# Mutating a nanobody against the toxin RelE

The target was the addiction module toxin RelE from Cytophagales.

Target sequence: MAKEVRWTKVSIVDRFDIYNYWIERTKSEEFSIKLDLLFVQAASLISDFPEIGMESEVPGIRIKIVKNYKIFYLNNEDNIQILRVWDAKQDPKRLIF

Starting nanobody, numbered sequentially along the chain: DVQLQESGGGSVQAGGSLTLSCTASGLVGNIYSMGWYRQAPGKERELIATILSGGLIIYKDSVQGRFIITRDNTGDNTKSTVTLQMNRLKPEDTAVYYCNTWIVKTGEFTWGQGTRVTVSS

Modelled complex:
């Protein structure tokens, strides 16, 4: 059975910020909706295959790439916890869990 | 297919409140977002508020804190309802308000026919 997906408050704020960024850049909701759907679909895929992401430098945290974004997650016993949705072009030293 | 039914428009004095409602029926399980746009005469249609699957909510800055979007999640796969509570209305809020949905299967928006909101000074 697939594990429950849990989005942290920070990861939801990440999705909100990304959604608004692309509305401003493209002047339309369409790209933002399609991109956010890819994030949700990737989280669902992770719940089916928790080891699909590569290991990060932080023990226990894995990364699934979606477009130019990294989804950081923990594979907990009872759930998949989405920690961040991070623009791969941003300075990695600013990434806080 | 998804069909939209809007209600709740009308005329109100500045400072008043209105509640818009939009009910989606049909294959509502494919709806990823439900939201509201508006179009004033001579202006482009603009996003006012939307709720995405998973509960993410987006507001236009000028309505933040005055408008509240909610979605009824009573668990019926045949209907889904979104409500826009509009408070402290201003004359510049006068427009035709359109409910819309984005459908995963089609990858397209479905639009309501619109409901007119008039705010007099």
């Amino acid at each position: 059975m697939a594990k429950e997906v849990r989005w942290t408050k920070v990861s939801i704020v990440d999705r909100f910020d990304i959604y608004n960024y692309w509305i401003e850049r493209t002047k339309s909701e369409e790209f933002s909706i399609k991109l956010d759907l890819l994030f949700v679909q990737a989280a669902s895929l992770i719940s089916d295959f928790p080891e699909i992401g590569m290991e990060s430098e932080v023990p226990g945290i894995r990364i699934k790439i979606v477009k130019n974004y990294k989804i950081f997650y923990l594979n907990n016993e009872d759930n998949i916890q989405i920690l961040r949705v991070w623009d791969a072009k941003q300075d990695p030293k600013r990434l806080i869990f | 297919d998804v069909q939209l039914q809007e209600s709740g428009g009308g005329s109100v004095q500045a400072g008043g409140s209105l509640t818009l409602s939009c009910t989606a029926s049909g294959l509502v399980g494919n709806i990823y977002s439900m939201g509201w746009y508006r179009q004033a005469p001579g202006k482009e249609r603009e996003l006012i508020a939307t709720i995405l699957s998973g509960g993410l909510i987006i507001y236009k800055d000028s309505v933040q804190g005055r408008f509240i979007i909610t979605r009824d999640n009573t668990g019926d796969n045949t209907k889904s309802t979104v409500t826009l509570q509009m408070n402290r209305l201003k004359p510049e809020d006068t427009a035709v308000y359109y409910c819309n949905t984005w459908i995963v299967k089609t990858g397209e928006f479905t639009w309501g026919q619109g409901t007119r909101v008039t705010v007099s000074s």

All complexes described here were modeled, and all binding outcomes are predictions drawn from those models rather than measurements.

## Step 1: Thr50Glu

Against the starting design, Thr50Glu was predicted to leave the nanobody a much poorer binder. Thr50, in CDR2, had only grazed the target's Tyr19 and Glu29, and the variant could not be placed reliably on the target. A longer, negatively charged side chain so near Glu29 may have been repelled. The starting sequence remained the working design.

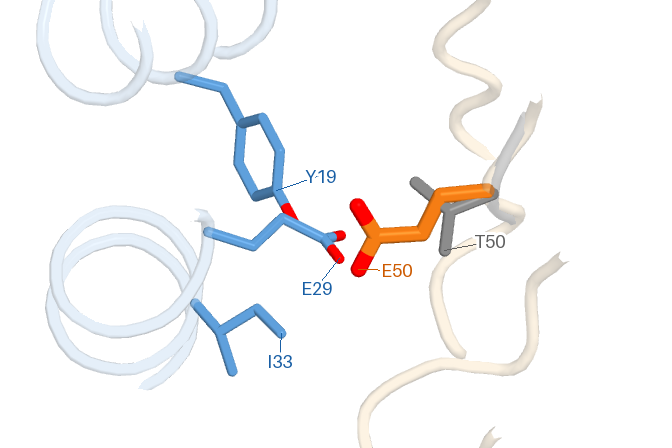
Thr50Glu overlaid on the earlier pose, with the old side chain in gray, the new one in orange and the target's Tyr19, Glu29 and Ile33 in blue. Here and below, any dashes link polar atoms that lie close in one sampled model; the text follows the consensus of the predictions, so the two can differ.

## Step 2: Ser53Gly

Ser53Gly seemed, in the model, to enhance affinity. Ser53, also in CDR2, had made only glancing contact with the target's Arg15, whereas the glycine formed a backbone hydrogen bond to it. The binder's Leu56 also began to pack against the target's Tyr19. Glycine has no side chain and allows unusual backbone angles, which probably let the loop settle closer to the helical target surface. The mutation joined the working design.

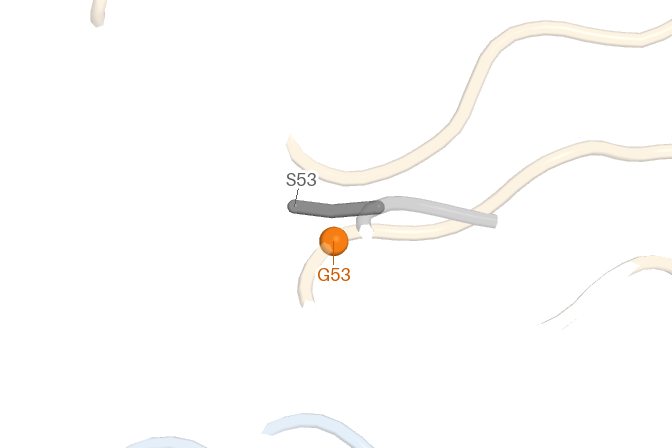
Ser53Gly, with no target residue close enough to be drawn.

## Step 3: Gly53Thr

Taken on its own, Gly53Thr appeared to disfavor predicted binding strongly. Where the working design had a backbone hydrogen bond from Gly53 to the target's Arg15, the variant had no dependable binding mode. Threonine branches next to the backbone, taking up room and restricting the loop. The order of preference, glycine over serine and far over threonine, suggested a need for small size or backbone freedom. Gly53 was retained.

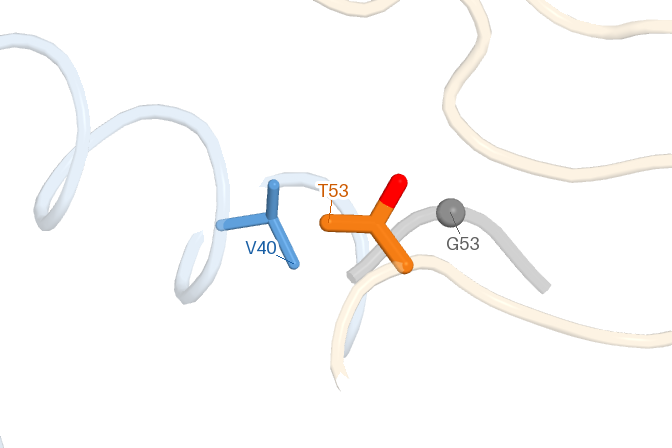
Gly53Thr beside the target's Val40.

## Step 4: Trp102Asn

With Trp102Asn present, the binder's hold on the target was expected to loosen greatly. Trp102, in CDR3, had lain against the target's Ile33, Lys34 and Leu37, and its replacement left the model without a convincing complex. A broad indole ring can cover both aliphatic side chains and the hydrocarbon stem of a lysine. Asparagine was probably too small and polar to do so. The mutation was discarded.

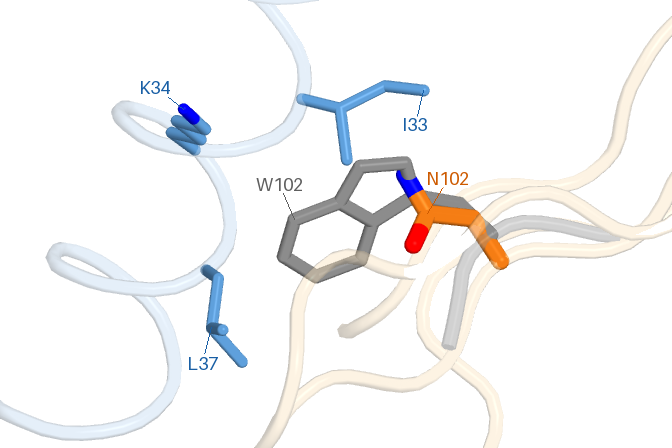
Trp102Asn overlaid on the earlier pose, with the target's Ile33, Lys34 and Leu37.

## Step 5: Ile103Leu

Ile103Leu was predicted to make the nanobody a better binder than the working design. Neither residue at this CDR3 position touched the target consistently, so the contacts did not explain the gain. Moving the side-chain branch away from the backbone might have helped the loop present its neighbors, Trp102 and Val104, but that was conjecture. Leu103 was carried forward.

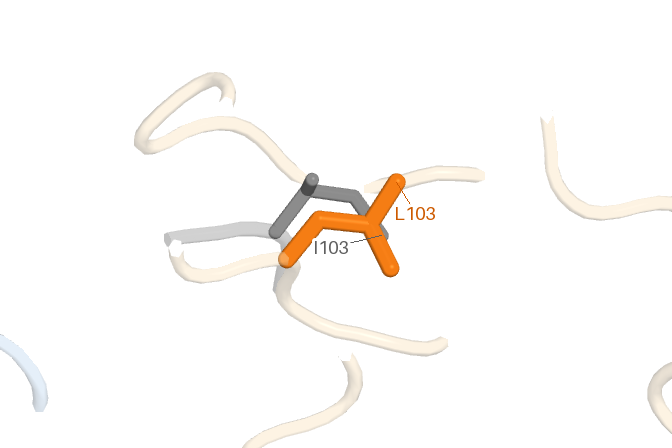
Ile103Leu, with no target residue near enough to be shown.

## Step 6: Thr50Glu

Thr50Glu, now made in the design carrying Gly53 and Leu103, seemed to diminish computed affinity sharply. As before, threonine's light contact with the target's Tyr19 and Glu29 gave way to a complex that could not be modeled with confidence. The two accepted mutations had apparently done nothing to offset a second acid near Glu29. The working design kept Thr50.

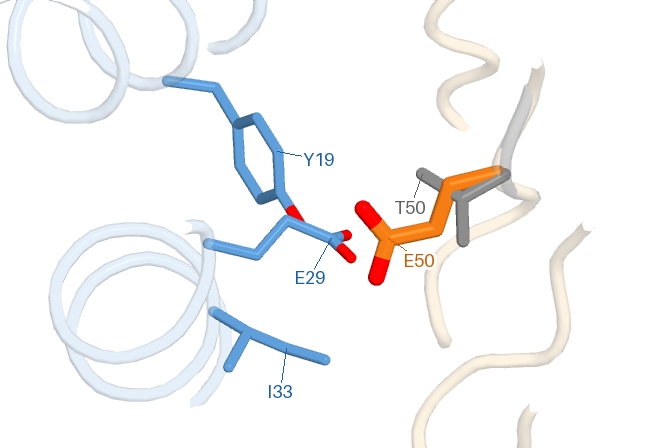
Thr50Glu superimposed on the earlier pose, with the target's Tyr19, Glu29 and Ile33.

## Step 7: Asn30Asp

Taken on its own, Asn30Asp appeared to be about neutral for predicted binding. This CDR1 position had no lasting contact with the target as either the amide or the acid, so the added charge had no evident partner. The binder's Thr50 gained packing against the target's Tyr19, without a clear benefit. The mutation was not adopted.

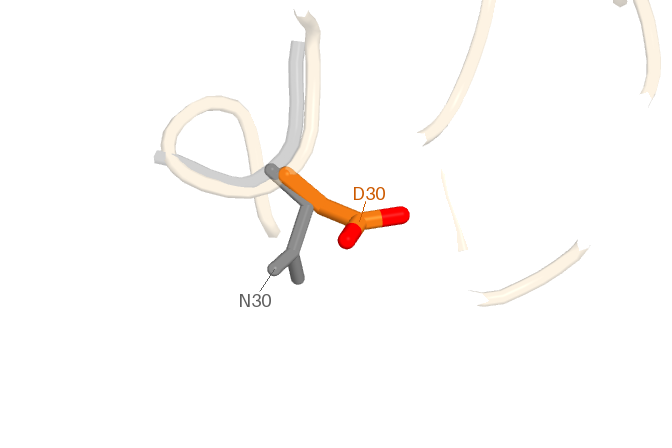
Asn30Asp, with no target residue within drawing distance.

## Step 8: Gly55Phe

Once Gly55Phe was present, the binder's hold was expected to weaken severely. Gly55, in CDR2, had just brushed the target's Ile12, and the phenylalanine variant found no reliable placement. Although an aromatic ring might seem a good partner for isoleucine, the loop may have lacked room for it or depended on glycine's backbone flexibility. Gly55 stayed.

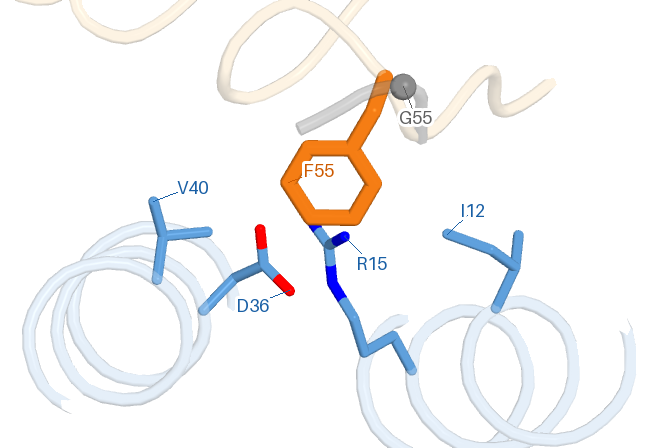
Gly55Phe overlaid on the earlier pose, with the target's Ile12, Arg15, Asp36 and Val40.

## Step 9: Ile58Phe

Against the working design, Ile58Phe was predicted to leave binding essentially unchanged. Ile58, in CDR2, had packed against the target's Phe16 and Tyr19. The larger phenylalanine kept these partners and reached the target's Asn20 and Ile23, while the binder's Thr50 gained packing and a hydrogen bond with the target's Glu29.

There were losses too. The binder's Tyr32 no longer packed against the target's Val40, nor its Tyr37 against Glu29, and the backbone hydrogen bond from Gly53 to the target's Arg15 disappeared. The ring seemed to have shifted the interface, trading some contacts for others. The working design kept Ile58.

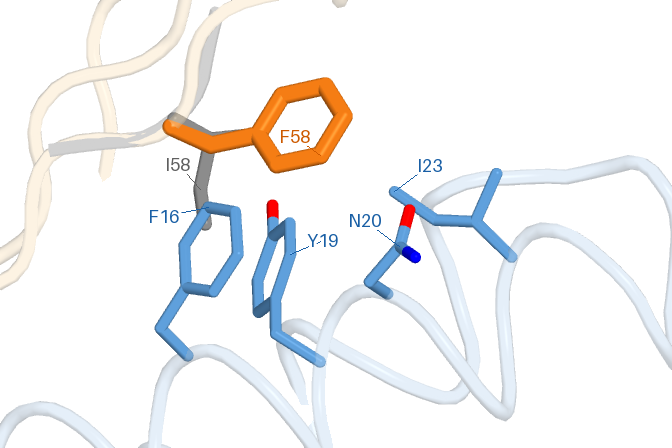
Ile58Phe with the target's Phe16, Tyr19, Asn20 and Ile23.

## Step 10: Tyr32Pro

Tyr32Pro seemed to reduce modeled affinity drastically. Tyr32, in CDR1, had packed against the target's Ile33, Asp36, Leu37 and Val40 and hydrogen-bonded to Asp36, including its backbone. With proline, no credible complex emerged. Tyrosine suited this mixed surface by pairing a nonpolar ring with a hydroxyl group. Proline has neither that reach nor the hydroxyl, and it may also have distorted the loop. The mutation was rejected.

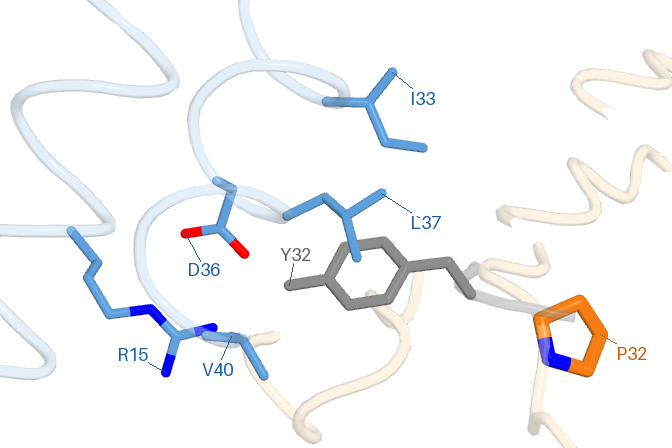
Tyr32Pro overlaid on the earlier pose, with the target's Arg15, Ile33, Asp36, Leu37 and Val40.

## Step 11: Thr50Glu, Lys105Ser and Gly107Glu

Taken together, Thr50Glu, Lys105Ser and Gly107Glu appeared to favor predicted binding. In CDR3, Gly107 had scarcely reached the target's Lys34, whereas Glu107 packed against it and formed a salt bridge. Position 105 made no persistent contact as lysine or serine, although the exchange removed a positive charge from the same loop. In CDR2, Glu50 replaced threonine's faint contacts with a hydrogen bond to the target's Tyr19, but still lay close to the like-charged Glu29.

Thr50Glu alone had fared very badly in this same background, so one or both CDR3 mutations changed the outcome. The salt bridge could have steadied the complex enough to tolerate the repulsion, but neither CDR3 mutation was tested separately, and whether Glu50 helped here was unknown. All three entered the working design.

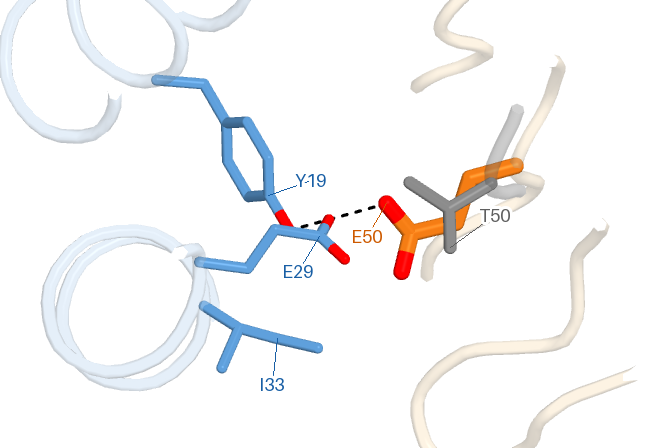
Thr50Glu with the target's Tyr19, Glu29 and Ile33.

## Step 12: Leu56Ile, Ile58Val and Trp102Val

With Leu56Ile, Ile58Val and Trp102Val in place, the binder's hold was expected to loosen greatly. Leu56 had packed against the target's Arg15, Phe16 and Tyr19, Ile58 against Phe16 and Tyr19, and Trp102 against Ile33, Lys34 and Leu37. The variant had no trustworthy pose. All the replacements were hydrophobic, but one was differently branched and two were smaller, suggesting that shape and size mattered as well. Losing the tryptophan was a plausible cause in light of step 4, though its effect was not isolated here. None was kept.

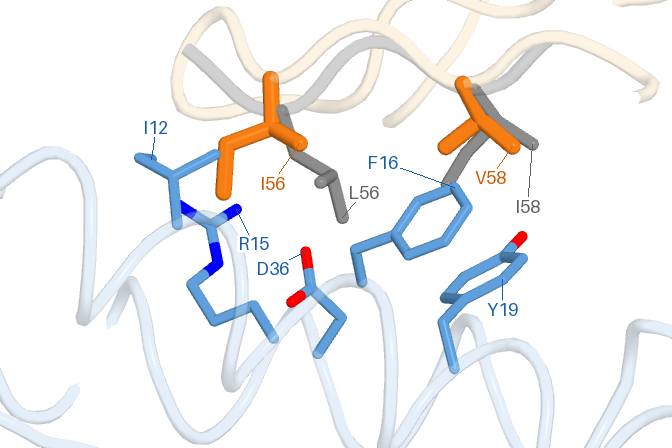
Leu56Ile and Ile58Val overlaid on the earlier pose, with the target's Ile12, Arg15, Phe16, Tyr19 and Asp36.

## Step 13: Val28Ile

Compared with the working design, Val28Ile was predicted to give much the same binding. Neither side chain at this CDR1 position stayed in contact with the target, so the extra carbon presumably had nothing there to pack against. Val28 was retained.

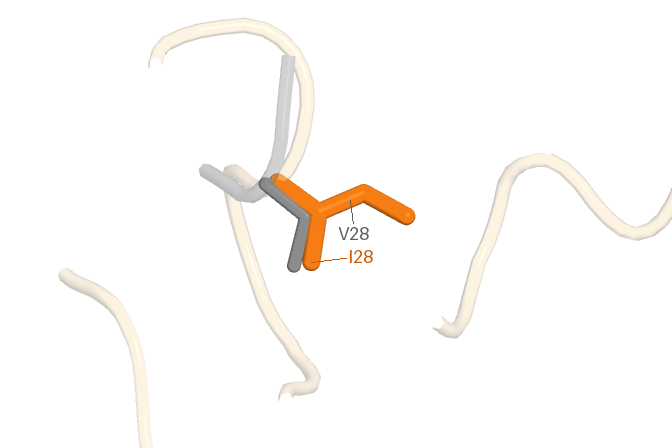
Val28Ile, with no target residue close enough to appear.

## Step 14: Asn30Asp

Asn30Asp, made in the design now carrying Glu50, Ser105 and Glu107, seemed to leave predicted affinity about intact. Once more, neither residue engaged the target steadily. The agreement with step 7 suggested that this part of CDR1 was largely indifferent to the added charge. The working design kept Asn30.

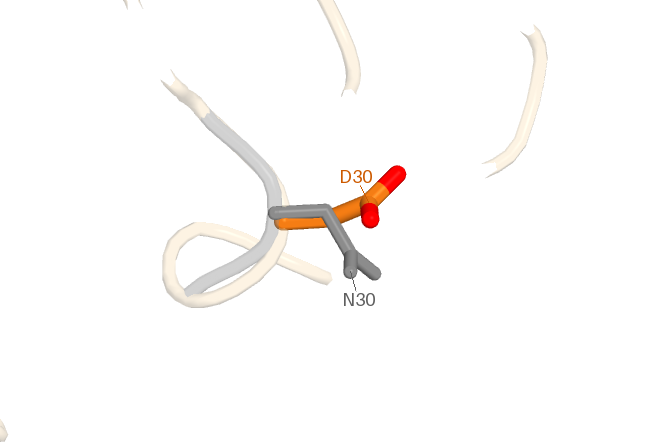
Asn30Asp, with no target residue near enough to be drawn.

## Step 15: Gly54Gln, Gly55Ala and Trp102Tyr

As a group, Gly54Gln, Gly55Ala and Trp102Tyr appeared to disfavor modeled binding strongly. In CDR2, Gln54 preserved glycine's backbone hydrogen bond to the target's Arg15 and added a hydrogen bond to Trp7, on a target strand, and packing against Val40. Ala55 lost glycine's slight contact with the target's Ile12 and Arg15. In CDR3, Tyr102 kept the target's Ile33 as a partner but, unlike tryptophan, missed Lys34 and Leu37.

The binder's Glu107 also lost its packing and salt bridge with the target's Lys34, and its framework Leu47 came away from the target's Glu29. These losses apparently outweighed the glutamine's new contacts, although the decline could not be assigned to one mutation. All three were discarded.

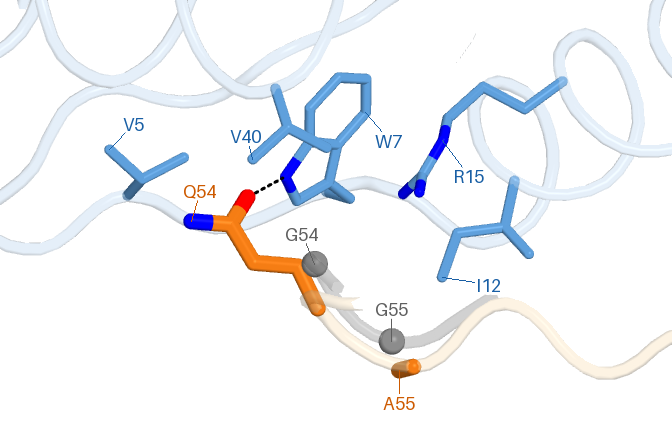
Gly54Gln and Gly55Ala with the target's Val5, Trp7, Ile12, Arg15 and Val40.

## Step 16: Tyr32Arg, Gly55Thr and Ile58Leu

Provided Tyr32Arg, Gly55Thr and Ile58Leu were all present, the binder's hold was predicted to weaken severely. Tyr32 had covered the target's Ile33, Asp36, Leu37 and Val40, Gly55 had skimmed Ile12 and Arg15, and Ile58 had rested on Phe16 and Tyr19. The variant could not be positioned with confidence. Arginine could in principle pair with the target's Asp36, but it would bring a charge to the nonpolar residues alongside, and threonine may have crowded or stiffened CDR2. The individual effects, including that of the conservative leucine, were unresolved. The working design was unchanged.

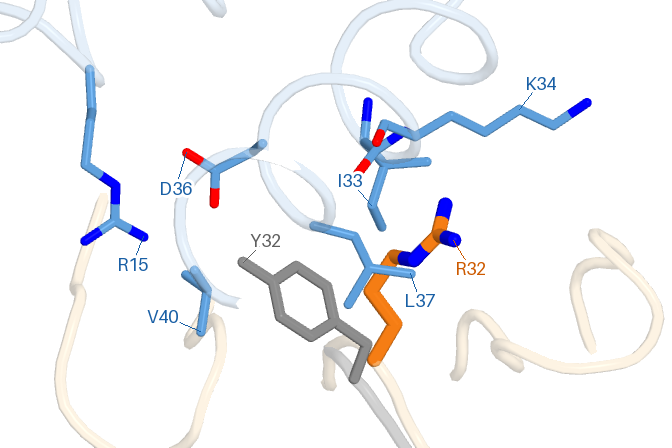
Tyr32Arg overlaid on the earlier pose, with the target's Arg15, Ile33, Lys34, Asp36, Leu37 and Val40.

## The final design

The best design came from step 11 and carried Thr50Glu, Ser53Gly, Ile103Leu, Lys105Ser and Gly107Glu. It was predicted to bind far better than the starting nanobody, with moderate confidence in its modeled interface.

Final sequence: DVQLQESGGGSVQAGGSLTLSCTASGLVGNIYSMGWYRQAPGKERELIAEILGGGLIIYKDSVQGRFIITRDNTGDNTKSTVTLQMNRLKPEDTAVYYCNTWLVSTEEFTWGQGTRVTVSS

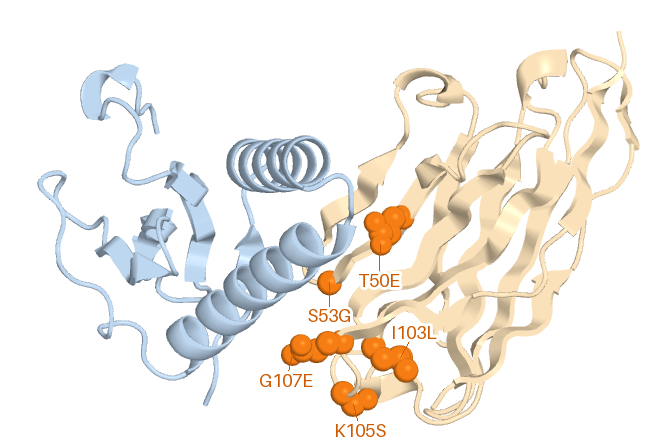
The final complex, with the target in pale blue, the binder in pale orange and the side chains that differ from the start as orange spheres.

## What the predictions favored for RelE

The predictions favored large aromatic side chains over the helical patch formed by the target's Ile33, Leu37 and Val40. The binder's Trp102 spanned Ile33, Lys34 and Leu37, flanked by Val104 and Phe109, while its Tyr32 combined packing with hydrogen bonds to the target's Asp36. Every variant that replaced Trp102 or Tyr32 fared much worse.

Around the target's Arg15, Phe16 and Tyr19, the models favored hydrophobic side chains at binder positions 52, 56 and 58, with phenylalanine tolerated but no better than isoleucine at 58. The intervening glycines let the CDR2 backbone hydrogen-bond to Arg15. Glycine was the best residue tried at 53, and every variant that replaced Gly55 did poorly, so bulk at these two positions was best avoided. Away from the interface, leucine was preferred to isoleucine at 103, while conservative changes at 28 and 30 made little difference.

Charge depended on context. The binder's Glu107 complemented the target's Lys34, though its benefit was seen only within a combination. The target's Glu29 was met by the framework residues Tyr37 and Leu47 and by Phe109 of CDR3, all uncharged. A glutamate beside it at binder position 50 was strongly disfavored on its own, and was accommodated only in the company of Ser105 and Glu107.